Scientist: Which surface of the target, the quinol monooxygenase YgiN from Sphingomonadales, does this nanobody cover?

Target: MILVVGTVRIADGGFEKAAEAMEKNIKATRAEDGCIRYAYARDVLDPQVMHVSEAWRDMDALKAHGKSAHMAEWGKAIASIGASERDLRIYDTDEGTPI

Starting nanobody: QVQLQESGGGLVQAGGSLRLSCAASGNIFNIYDMGWYRQAPGKEREFVAAIYGDGSTDYADSVKGRFTISRDNAKNTVYLQMNSLKPEDTAVYYCASGFGSYWGQGTQVTVSS

Colleague: It covers a helical stretch from target M59 to K76, along with R86 and I90. Both chains are numbered sequentially, without an antibody scheme. Every structure and outcome here is computed, and no binding has been measured. Each round is compared with the reference, the best design so far.

Scientist: What does G100->P in CDR3 do in the first round?

Colleague: It is predicted to be very damaging. Glycine only grazes target M71, and with proline no reliable pose emerges. Proline restricts the backbone, which may not suit the loop in this design.

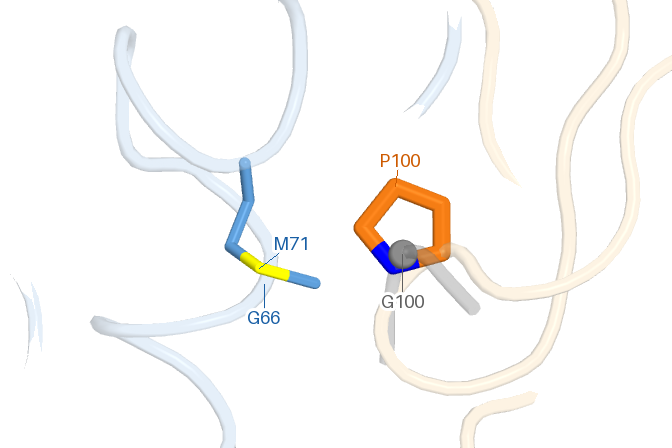
G100->P near target G66 and M71, with the old side chain gray, the new one orange and target residues blue. Each close-up shows one of several predicted models, with close polar atoms joined by dashes; the description keeps to bonds found in a majority of the models.

Scientist: And F99->R/S101->D, both in CDR3?

Colleague: The pair is predicted to diminish binding sharply. F99 lies against target L62, K63 and I90, and the S101 backbone hydrogen-bonds to target R86. The variant has no dependable pose. Charges may be unwelcome on this partly nonpolar surface, but the edits cannot be separated.

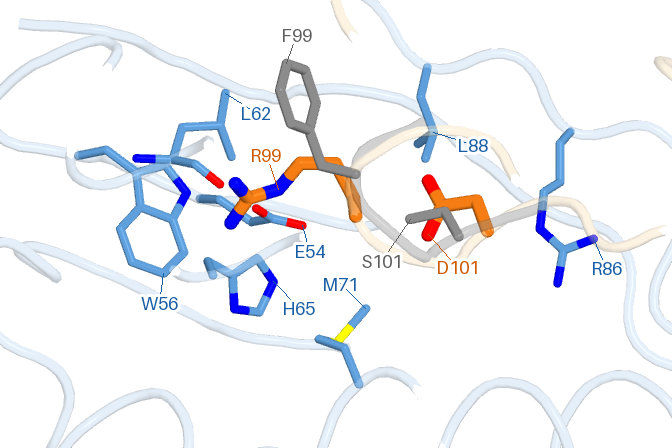
F99->R/S101->D overlaid on the earlier pose, near target E54, L62 and R86.

Scientist: What about D54->F in CDR2 with Y102->W in CDR3?

Colleague: That is predicted to be damaging. Tryptophan keeps tyrosine's contact with target R86 and adds V8 and A83. However, F54 finds no steady partner where aspartate brushed target K63, and the binder loses the S56 hydrogen bond to K63 and D58's packing on target K67. The CDR2 losses may outweigh the gain.

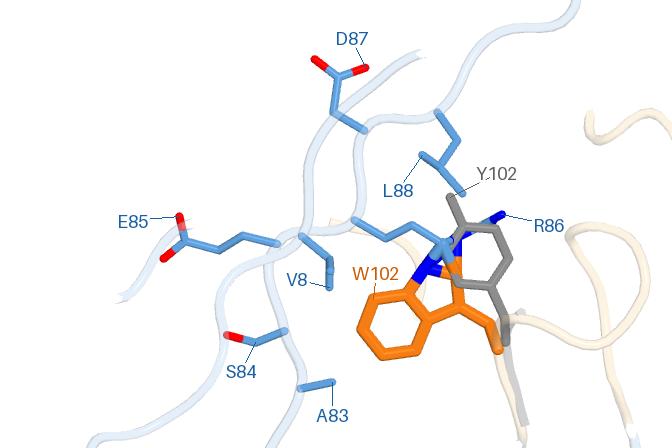
Y102->W with target V8, A83 and R86.

Scientist: How does F99->L fare alone?

Colleague: It is predicted to be highly damaging. Leucine retains target L62 but gives up K63 and I90. Being hydrophobic seems insufficient without the ring's breadth.

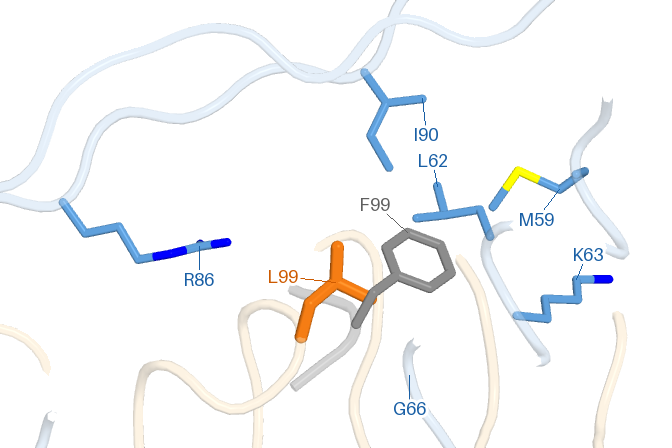
F99->L with target L62, K63 and I90.

Scientist: And N30->R in CDR1?

Colleague: It is predicted to be tolerated, with little change, so the starting design remains the reference. Asparagine has no steady contact. Arginine forms a salt bridge with target D87 but approaches the positive R89, and the two effects may cancel.

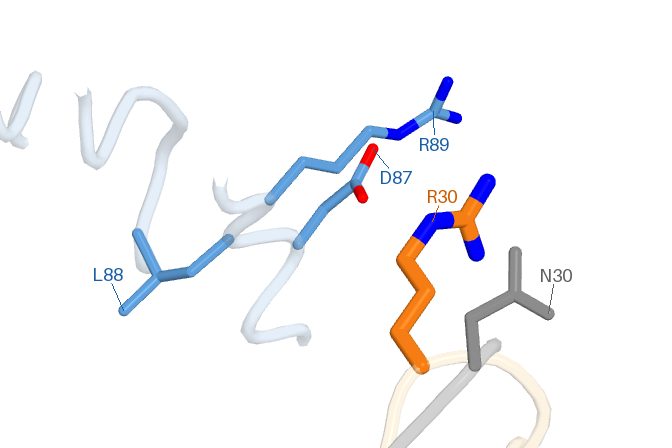
N30->R with target D87 and R89.

Scientist: What happens with N30->R/G100->P?

Colleague: Together they are predicted to boost binding, and both enter the reference. R30 again pairs with target D87 near R89, while P100 now rests against target G66 and M71, which glycine hardly touched. Neither edit helps alone, so the gain belongs to the combination, though the contacts do not reveal why.

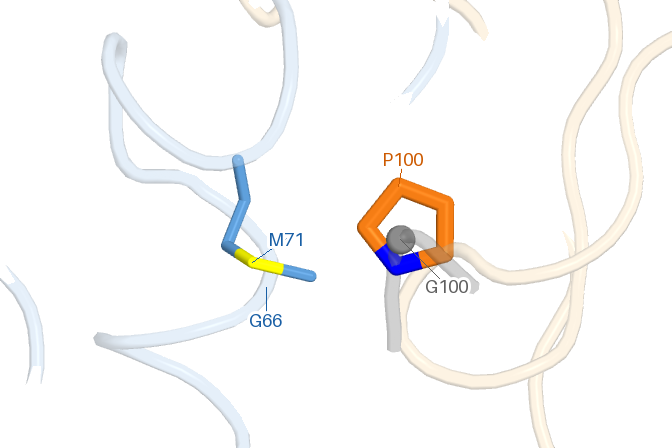
G100->P with target G66 and M71.

Scientist: What about Y32->D in CDR1 with Y52->F in CDR2?

Colleague: This round is predicted to diminish binding. F52 still leans on target K63, as tyrosine did, but D32 loses the contact with target M59. A short, charged side chain is a poor partner for methionine, although the missing hydroxyl at 52 could also matter.

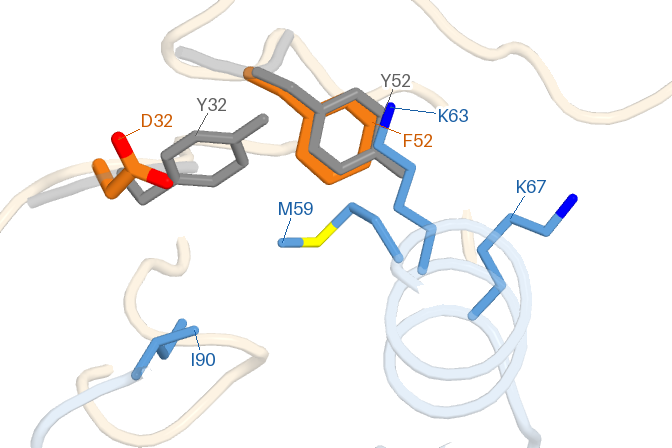
Y32->D/Y52->F with target M59, K63 and I90.

Scientist: And Y52->L/P100->L?

Colleague: These are predicted to be severely damaging. The ring against target K63 and the proline against G66 and M71 both go, and no convincing pose remains. Leucine may lack the flat face of one or the rigidity of the other.

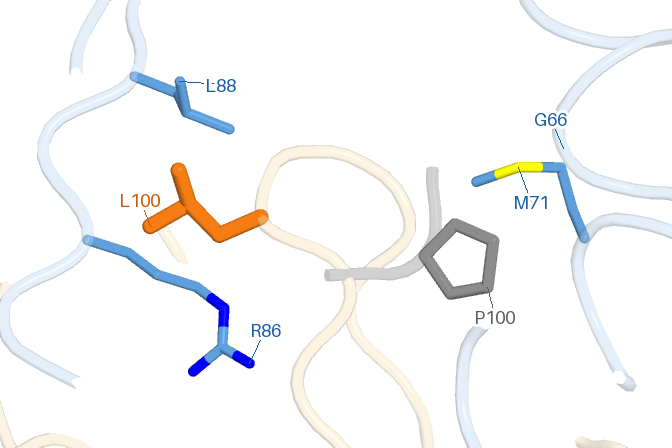
P100->L overlaid on the earlier pose, near target G66 and M71.

Scientist: What does D58->S do in CDR2?

Colleague: It is predicted to diminish binding greatly. Aspartate lies against target K67 and forms a salt bridge with it. With neutral serine the pose becomes uncertain, suggesting that this charge pair helps anchor the nanobody.

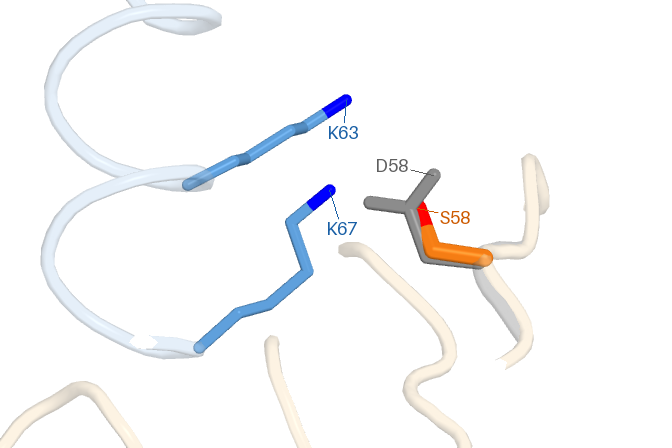
D58->S overlaid on the earlier pose, near target K63 and K67.

Scientist: How about Y32->F/S101->G?

Colleague: The pair is predicted to be very damaging. Y32 contacts target M59 and the S101 backbone bonds to target R86, whereas the variant cannot be placed reliably. Glycine might loosen the loop, or the tyrosine hydroxyl might matter.

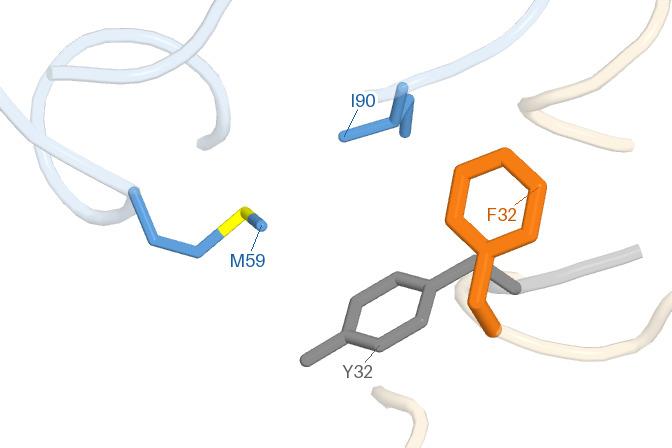
Y32->F overlaid on the earlier pose, near target M59 and I90.

Scientist: And D58->L/S101->G?

Colleague: That is predicted to be damaging. The nanobody sits differently, with L58 against target K76 in place of the K67 salt bridge. G101 loses the bond to target R86 and has no steady contact. Either loss could prompt the move.

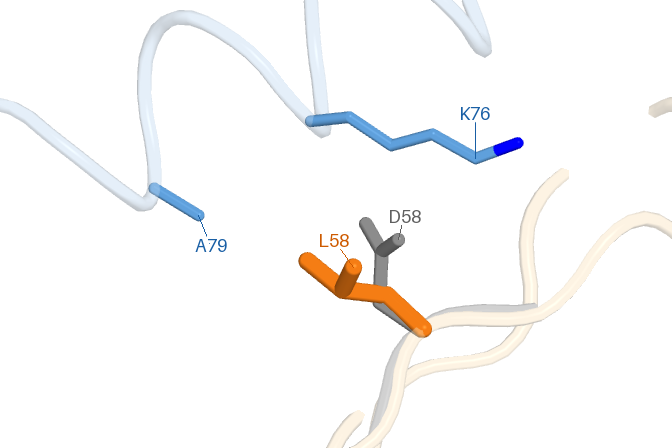
D58->L near target K76 and A79, with the old binder overlaid on the new pose.

Scientist: What does Y102->L do?

Colleague: It is predicted to be advantageous and joins the reference. Leucine touches target R86 just as tyrosine did, while target I90 switches partners from binder F99 to Y32. The smaller side chain may let the loops settle, but the contacts give no clear explanation.

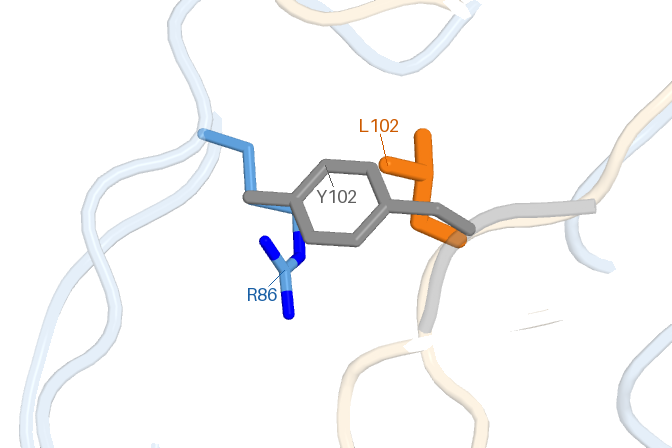
Y102->L with target R86.

Scientist: And G98->D/F99->T in CDR3?

Colleague: They are predicted to diminish binding steeply, leaving no trustworthy pose. G98 only skims target R86, while F99 covers L62 and K63. Losing the ring is a plausible cause, given the leucine result, but aspartate could also crowd the loop.

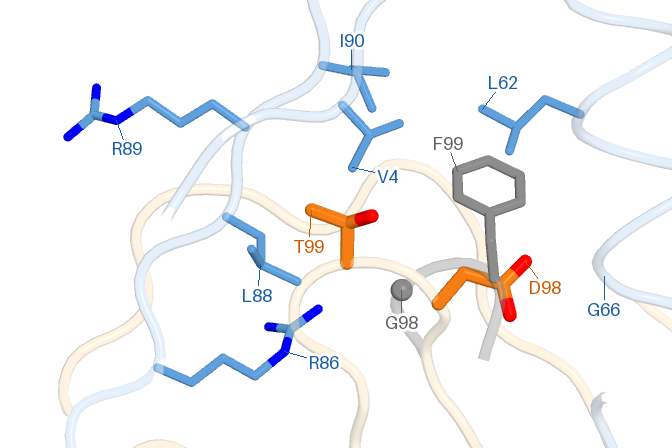
G98->D/F99->T overlaid on the earlier pose, near target L62, R86 and I90.

Scientist: What about F99->Y?

Colleague: It is predicted to be highly damaging. Tyrosine keeps target L62, reaches V4, H65 and M71, and hydrogen-bonds to target E54. Yet it leaves K63, and binder Y32 loses target M59. The hydroxyl may draw the ring out of place, so more contacts need not mean a better fit.

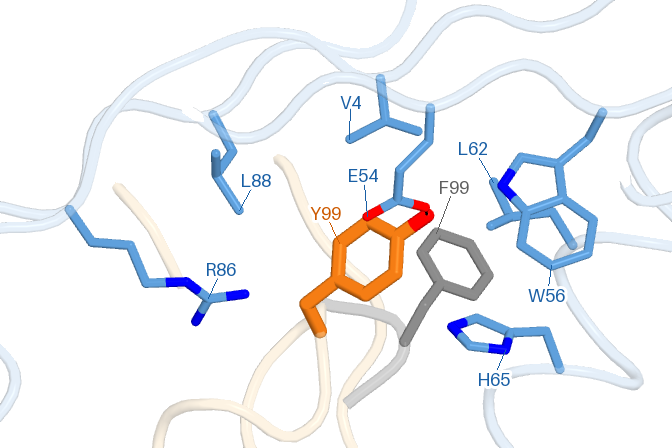
F99->Y with target V4, E54, L62 and H65.

Scientist: How does S101->W fare?

Colleague: It is predicted to boost binding and is carried forward. Serine offers a hydrogen bond to target R86. Tryptophan instead nestles among target V8, Y40, M50, V52, W74, I78 and L88, and hydrogen-bonds to target E54. Its large ring appears to fill a hydrophobic pocket, with the ring NH suited to the acidic partner.

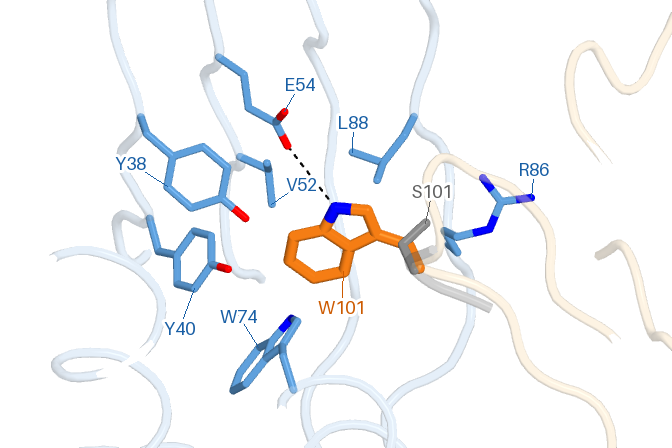
S101->W with target Y40, V52, E54, W74 and L88.

Scientist: And D58->G/W101->G?

Colleague: The combination is predicted to be severely damaging. It removes both the salt bridge to target K67 and the ring in the pocket, and no reliable pose survives. Both losses probably contribute, though their shares are unknown.

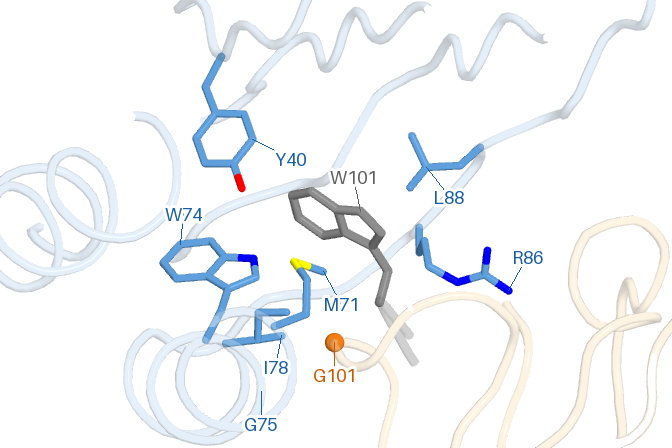
W101->G overlaid on the earlier pose, near target Y40, W74, I78 and L88.

Scientist: What does F99->Q do?

Colleague: It is predicted to diminish binding. Glutamine keeps target L62 but not K63. Binder W101 gains contact with target R86 yet loses its hydrogen bond to E54, and a salt bridge that binder D54 makes with target K63 in the reference disappears. Phenylalanine may help position the rest of the interface.

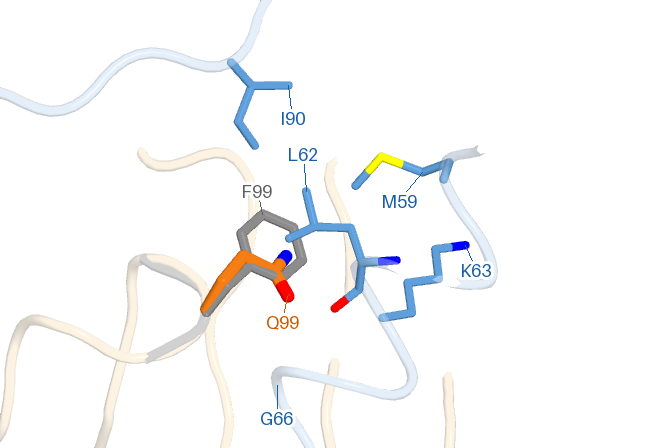
F99->Q with target L62, K63 and I90.

Scientist: Which design comes out best overall?

Colleague: The one carrying N30->R/G100->P/S101->W/Y102->L. It is predicted to bind far better than the start, and its modelled interface is confident.

Final nanobody: QVQLQESGGGLVQAGGSLRLSCAASGNIFRIYDMGWYRQAPGKEREFVAAIYGDGSTDYADSVKGRFTISRDNAKNTVYLQMNSLKPEDTAVYYCASGFPWLWGQGTQVTVSS

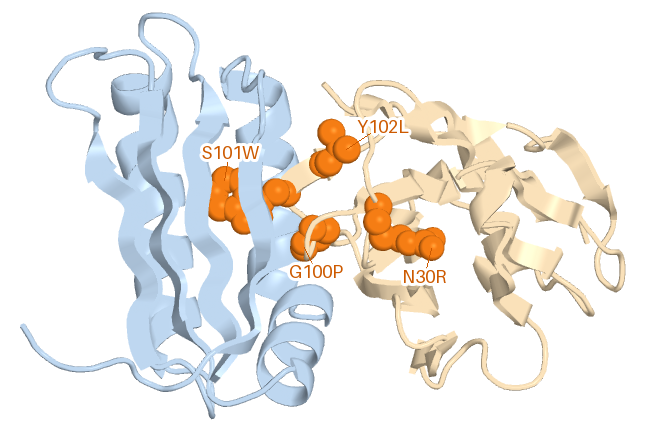
The whole final complex, with the target pale blue, the binder pale orange and side chains that differ from the start as orange spheres.

Scientist: So what does this target want from a binder?

Colleague: In CDR3, the predictions favor tryptophan at 101 to fill the hydrophobic pocket and bond to target E54, and phenylalanine at 99 against target L62 and K63. They prefer leucine to tyrosine at 102. Proline at 100 is favored when paired with R30, although R30 makes no steady contact in the final complex.

In CDR2, they favor an acidic residue at 58 for target K67, and retain Y52, D54 and S56 around target K63. Binder Y32 covers target M59 and I90, while framework Y37, R45, F47 and W103 lie along the helical surface, though these framework positions are untested.

The predictions argue against removing the charge at 58, introducing P100 alone, or replacing F99, even with tyrosine. Glycine at 101 and replacements of Y32 also fare poorly, but appear only alongside other edits.